# Mutating a nanobody against a Silvimonas DUF2185 protein

A tyrosine on a strand, with a phenylalanine for a neighbour, gave this binding site its aromatic character. The target was a DUF2185 domain-containing protein from Silvimonas, and the binder was a nanobody. Every structure and binding effect described here came from computation, not measurement.

Target sequence: MASSENQNNEQLDAKYSAHCIVSNRVLKDGARVGFLYREAADRDDDSGWCITAGDESQDYMDDVTNVSYVTLSAVLKCDSTIMNLLDSEVGAEYVRVGSSALFVRA

Starting nanobody: QVKLQQSGGGLVQPGGSLRLSCAASESILDDHIMGWYRQAPGNQRELVATILPSGKAAYADSVKGRFTISRDNAKNTVYLQMNNLEPGDTAVYYCNLFNRRKRLFLNIYWGQGTQVTVSS

The two are predicted to dock like this:
């Protein structure tokens, strides 16, 4: 069986077990991450990451049912291009420019 | 409430130029991330040019060298100069200003959009 895929998923889940707040545009609608930033954690399971597609309206983001609190690994399964950014310090802020994996640090 | 009013756009031949403008109703440009997104039908909006609060500009590879973002803080206006336009640049262009607040409480402002059509 594909044990390396299972090991990779287990390693991903273990390393990225902390939670983040993420727009459902990313988590549920298949959009790429477009903007993410890290702030101080509110509680023990919180990474402090806040993650959006970057295409959301104000009304969308004002509705709490349009965001989810999930593990970073759940978000990485939707969009793995942010993985190398997640080790960044509190205060980090990134914007995807274009449609590739190019992020600029704000 | 900040409002963004876009102007410019239209139909242009390949190789041509256009200048897009986006005027904000308040003086907020120096503490927001500003950008120009574009969206072709069926695609997610993509950020093609941004100017950060620091003044640093960044561009998508597909427009680098052809597009220039700038701002005039005295006029509360962001510009996109688009040179050497190609059919692949055809899209609705949106200006966007945003900054973060705590826990995904963002201040997000979008312009109304303007069509840019590049056709031979």

Residues are numbered sequentially along each chain, not by an antibody scheme. The nanobody's CDR3 loop covered that tyrosine, Y37, and its neighbour F35, and reached Q58 and M61 on a target helix. CDR2 rested against target V104 and A106, while framework residues met target R32, D55 and G98. At each step, a script mutated the best design so far.

1. L52V in CDR2 and I108N in CDR3 together sent computed binding far down. The smaller valine still touched target A106. The asparagine gave up isoleucine's packing against target Q58 and M61 for a hydrogen bond to the backbone of E56, and binder L104 stopped packing against target Y37. Neither mutation could be blamed alone, and both were dropped.

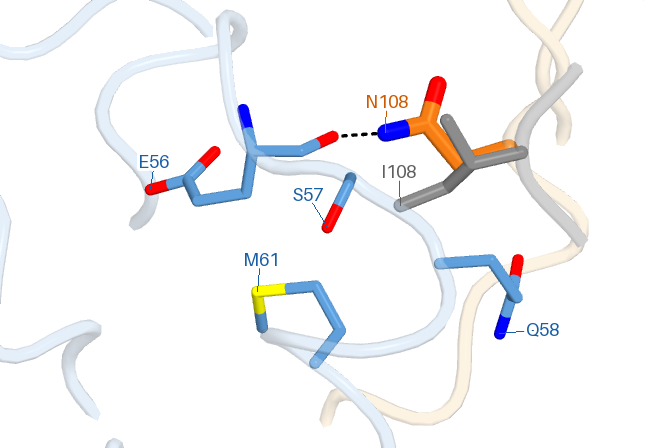
I108N beside target E56, Q58 and M61, with the old side chain in gray, the new one in orange and target residues in blue. Only one of the repeated predictions is pictured each time, with dashes for its possible hydrogen bonds; the discussion ignores those that don't recur across predictions.

2. With L104N in CDR3, the nanobody was predicted to bind worse. Leucine had nestled among target I21, V22, Y37, C50, T52, M61 and V67, with its backbone hydrogen-bonded to Y37. Asparagine only grazed Y37 and lost that bond. A polar amide probably suited this largely hydrophobic patch poorly, and the starting design stayed.

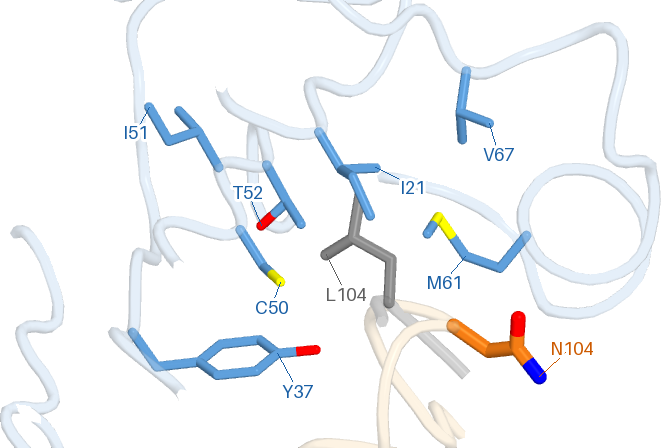
L104N with target I21, Y37, C50, T52, M61 and V67.

3. Pairing G55D in CDR2 with I108N made the modelled interface deteriorate sharply. Binder position 55 had no lasting contact with the target before or after. N108 again traded packing for a bond to the target's E56 backbone, and binder L104 again lost its packing on target Y37. The resemblance to step 1 cast suspicion on I108N in this setting, without isolating it. The pair was discarded.

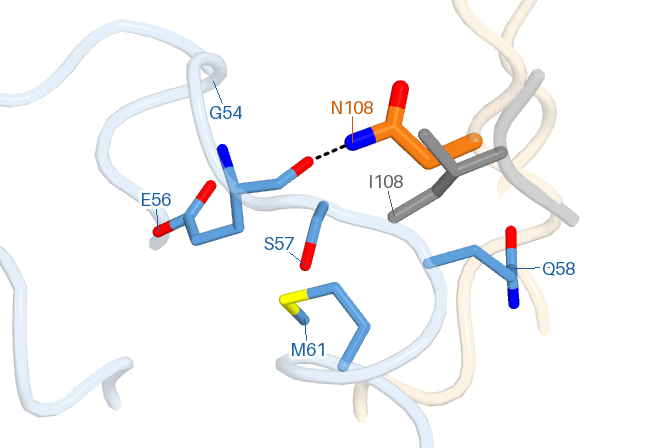
I108N with target G54, E56, Q58 and M61.

4. R100G, in CDR3, was inferior by the score and was not kept. Arginine had lain against target Y37, whereas glycine offered only a backbone hydrogen bond to target E93. Binder L104 also lost both its packing and its bond with Y37, suggesting that the long side chain had helped seat the loop around the tyrosine.

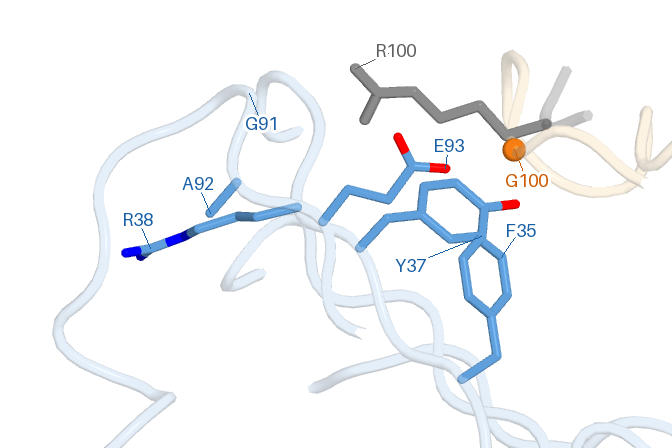
R100G near target F35, Y37, R38 and E93.

5. L104G and I108N came together, and computed binding went up. Glycine surrendered all of leucine's packing but, unlike asparagine in step 2, kept the backbone bond to target Y37. N108 now bonded to the backbone of target G54 as well as E56. Binder F105 and L106 gained packing on target M61 and F35 respectively, and binder R101 formed a salt bridge with target D62. Glycine may have let the loop settle in a way that suited N108, though the two contributions could not be separated. This became the best design so far.

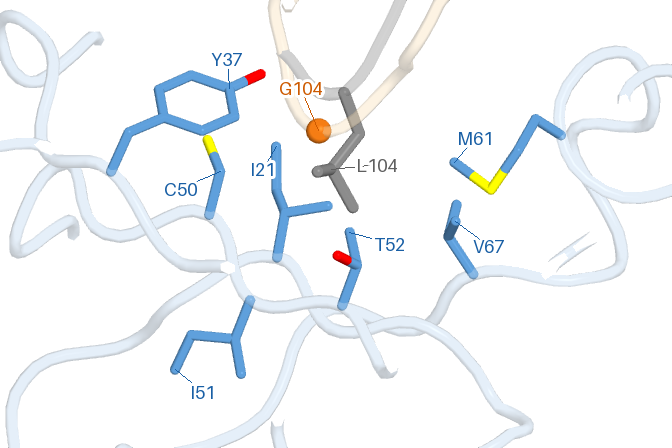
L104G with target I21, Y37, C50, T52, M61 and V67.

6. The CDR3 mutation N107D was predicted to bind worse than the new double mutant. Both side chains merely brushed target Q58, so the contacts did not explain the drop. An added negative charge may have been unwelcome on this acidic target. N107 stayed.

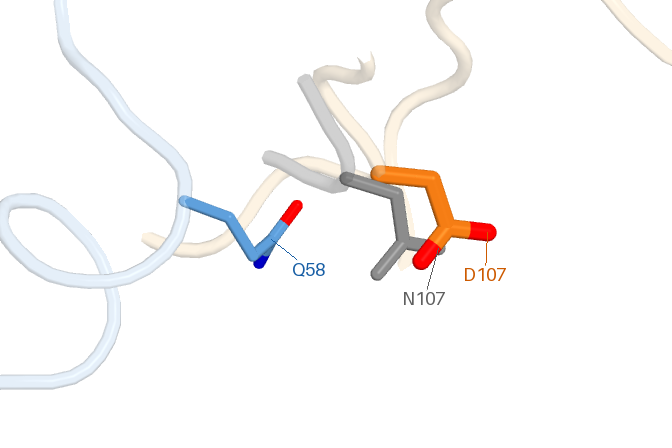
N107D next to target Q58.

7. With F98R in CDR3, the modelled interface improved. Arginine preserved phenylalanine's packing against target F35 and added a hydrogen bond to the backbone of target G54. Its hydrocarbon stem and polar tip plausibly suited a spot offering both a ring and a backbone carbonyl. Binder I33 also reached target F35, while binder F105 left target M61. The mutation was carried forward.

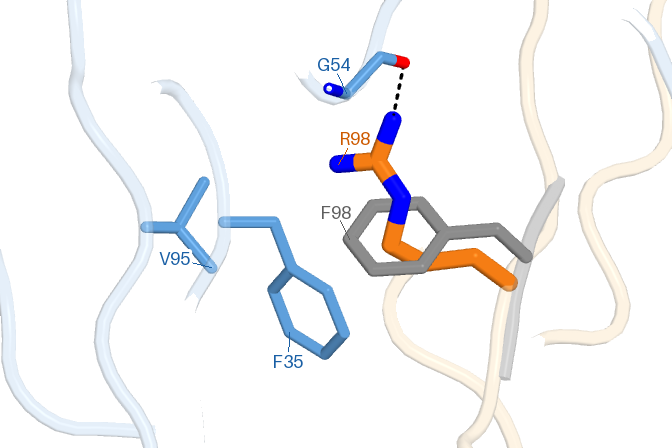
F98R with target F35, G54 and V95.

8. T50L in CDR2 brought computed binding down. Threonine had scarcely reached target V97, and leucine packed against both V95 and V97. However, binder I33 lost its contacts with target F35 and A106, so the extra bulk may have cost more nearby than it gained locally. Threonine was retained.

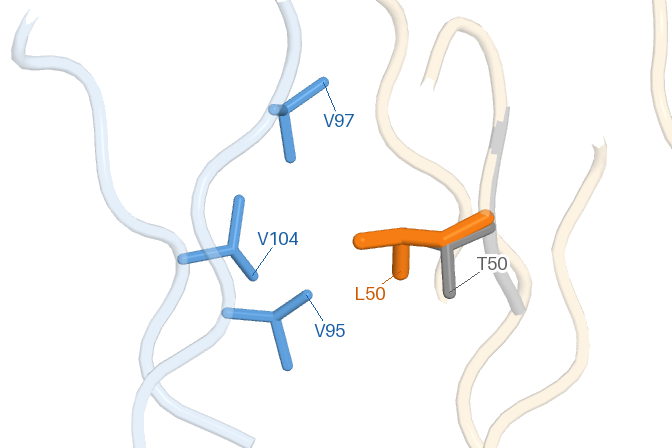
T50L facing target V95, V97 and V104.

9. R103G, in CDR3, proved superior by the score. Arginine had packed against target I21, E39, G48 and C50, bonded through its backbone to E39, and formed salt bridges with D42 and D46. Glycine made no persistent contact. Elsewhere, binder I33 gained target E93 and binder L106 lost target M61. These contacts did not account for the gain, although loop flexibility or the cost of burying charges might have mattered. R103G joined the best design so far.

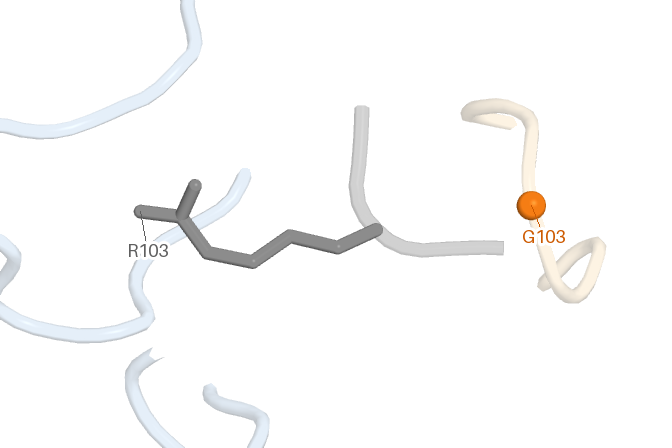
R103G, with the old binder laid onto the new pose and no target residue close enough to draw.

10. The modelled interface deteriorated with the adjacent CDR3 mutations L106P and N107Y. Proline kept leucine's packing on target F35 and T52 and added Y37 and M61, but the backbone bond to Q58 disappeared. So did the bond from the binder's F105 backbone to target Y37. The new tyrosine, like the asparagine before it, only skimmed target Q58. This step could not apportion the loss, and neither mutation was kept.

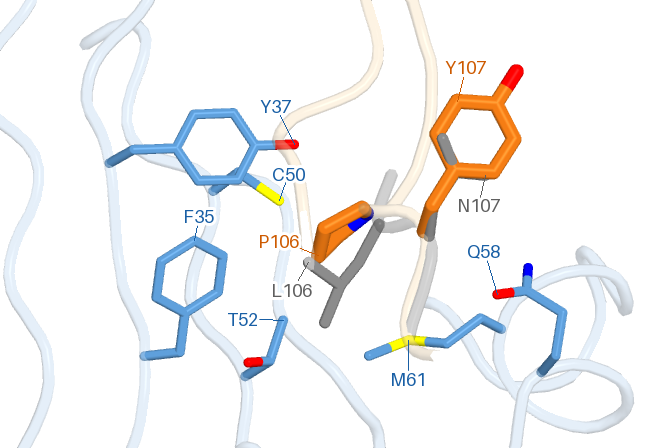
L106P and N107Y with target F35, Y37, T52, Q58 and M61.

11. R100N was predicted to bind far worse. Asparagine still packed against target Y37 and even added a hydrogen bond to target E93. Over in CDR2, binder L52 lost target V104 and binder P53 lost target A106. That hinted at a shift in how the nanobody sat, but the local contacts did not explain so large a fall. Arginine remained.

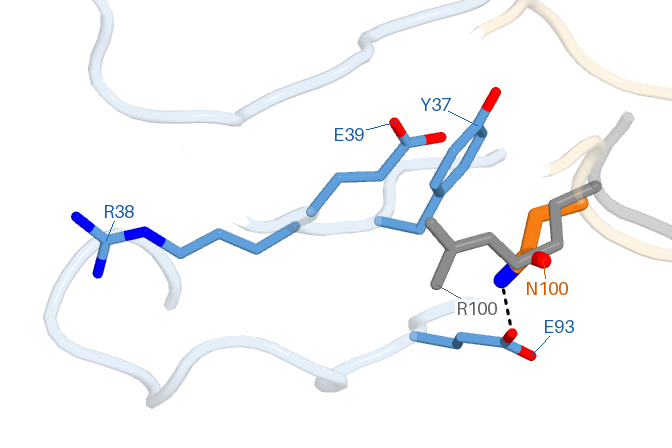
R100N beside target Y37, R38, E39 and E93.

12. L106P on its own left computed binding about level. Proline again added packing on target Y37 and M61, while the backbone bonds from binder position 106 to target Q58 and from binder F105 to target Y37 were lost. This time binder N107 bonded to target Q58, perhaps compensating. The comparison pointed to N107Y as the liability in step 10, at least alongside proline. The best design so far kept its leucine.

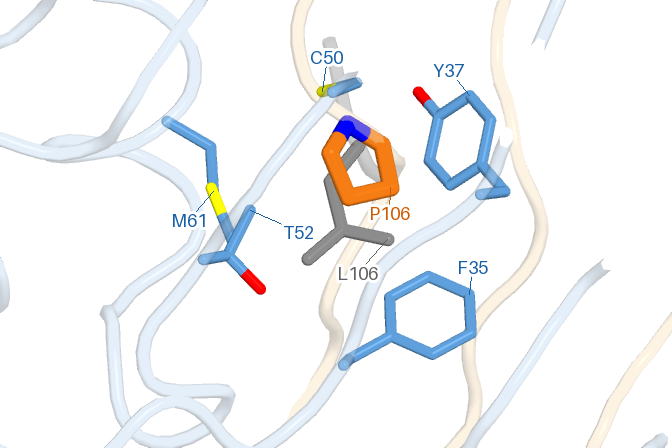
L106P with target F35, Y37, C50, T52 and M61.

13. N108S was far inferior by the score and was set aside. Serine kept the main-chain bond to target Q58 but lost asparagine's hydrogen bonds to the backbone of target G54 and E56. Its short hydroxyl side chain probably could not span that loop as the amide had.

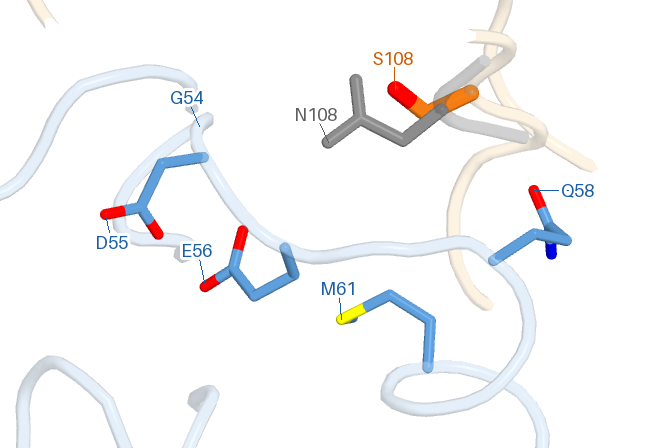
N108S near target G54, D55, E56 and Q58.

14. Computed binding went down with R100T, which was also rejected. Threonine maintained the packing on target Y37 and added F35, while binder I33 lost target E93. Glycine, asparagine and threonine had now all fallen short, suggesting that arginine's length or positive charge mattered near this acidic surface, beyond simply touching the tyrosine.

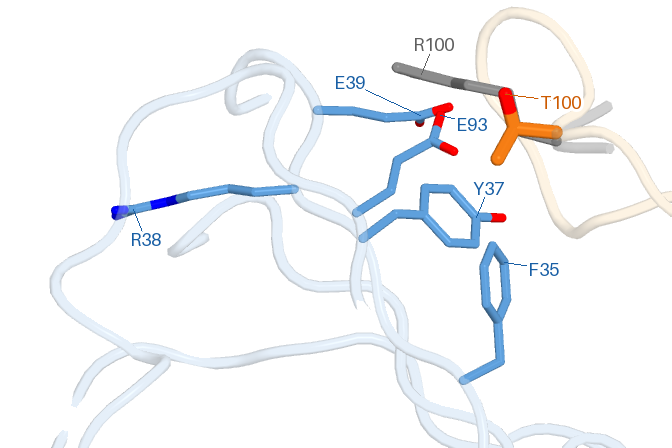
R100T with target F35, Y37, E39 and E93.

15. N108H made the modelled interface deteriorate badly. Histidine retained the bonds to target E56 and Q58 but not to G54, and binder L52 and P53 lost contact with target V104 and A106 respectively. The missing G54 bond was shared with the serine variant, and with N108 in steps 1 and 3, making it a plausible sign of a well-seated loop. Asparagine stayed.

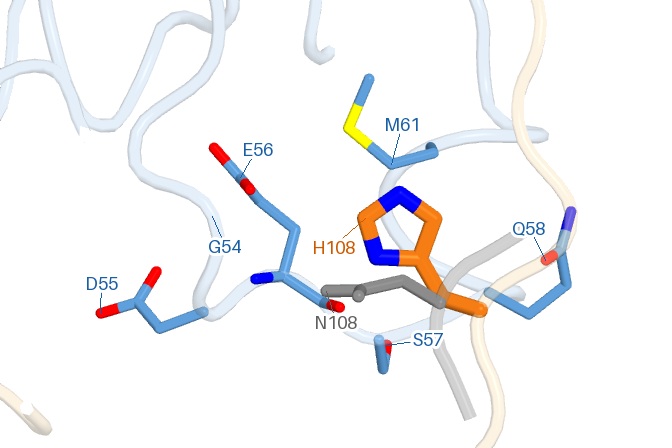
N108H near target G54, E56, Q58 and M61.

16. With L52D in CDR2 and R98N in CDR3, the nanobody was predicted to bind far worse. Leucine had packed on target V104 and A106, and arginine had engaged target F35 and G54. The variant could not be placed reliably on the target, so its contacts were unknown. A charge facing hydrophobic residues and a shorter reach at position 98 could each have hurt. Both mutations were dropped.

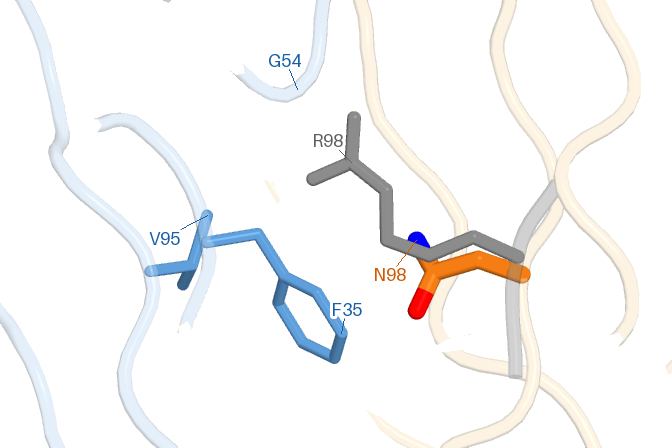
R98N, with the variant laid onto the earlier design's pose, beside target F35, G54 and V95.

The best design overall emerged from step 9 and carried F98R, R103G, L104G and I108N. It was predicted to bind far better than the starting nanobody, and its interface was modelled with confidence.

Final nanobody: QVKLQQSGGGLVQPGGSLRLSCAASESILDDHIMGWYRQAPGNQRELVATILPSGKAAYADSVKGRFTISRDNAKNTVYLQMNNLEPGDTAVYYCNLRNRRKGGFLNNYWGQGTQVTVSS

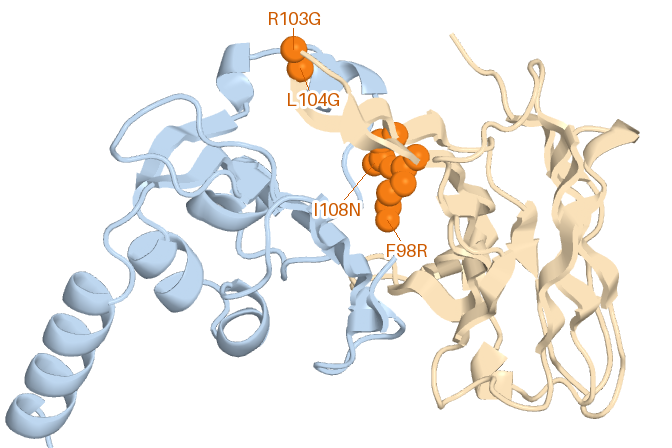
The final complex, with the target in pale blue, the binder in pale orange and side chains that differ from the start as orange spheres.

What did this target want from a binder? The predictions favored a CDR3 that covered the aromatic pair while hydrogen-bonding to the nearby loop. That meant arginine at binder position 98, packing on target F35 and reaching G54, and arginine at 100 against target Y37. At 108 they favored an asparagine bridging the target's G54 and E56 backbone, an arrangement seen only alongside glycine at 104. Glycine was also preferred to a well-connected arginine at 103, while 106 accepted either leucine or proline.

Around that core, the favored model placed hydrophobic binder F105 against target I21 and V67, binder L47 against target V95 and V97, and binder L52 against target V104 and A106. Binder R101 supplied a salt bridge to target D62.

The predictions argued against shorter, neutral side chains at binder position 100, serine or histidine at 108, asparagine at 104, leucine at 50, and aspartate or probably tyrosine at 107. They also disfavored combining aspartate at 52 with asparagine at 98. Extra packing alone was a poor guide to better computed binding, and preserving the bonds to the target's G54 backbone looked the safer priority.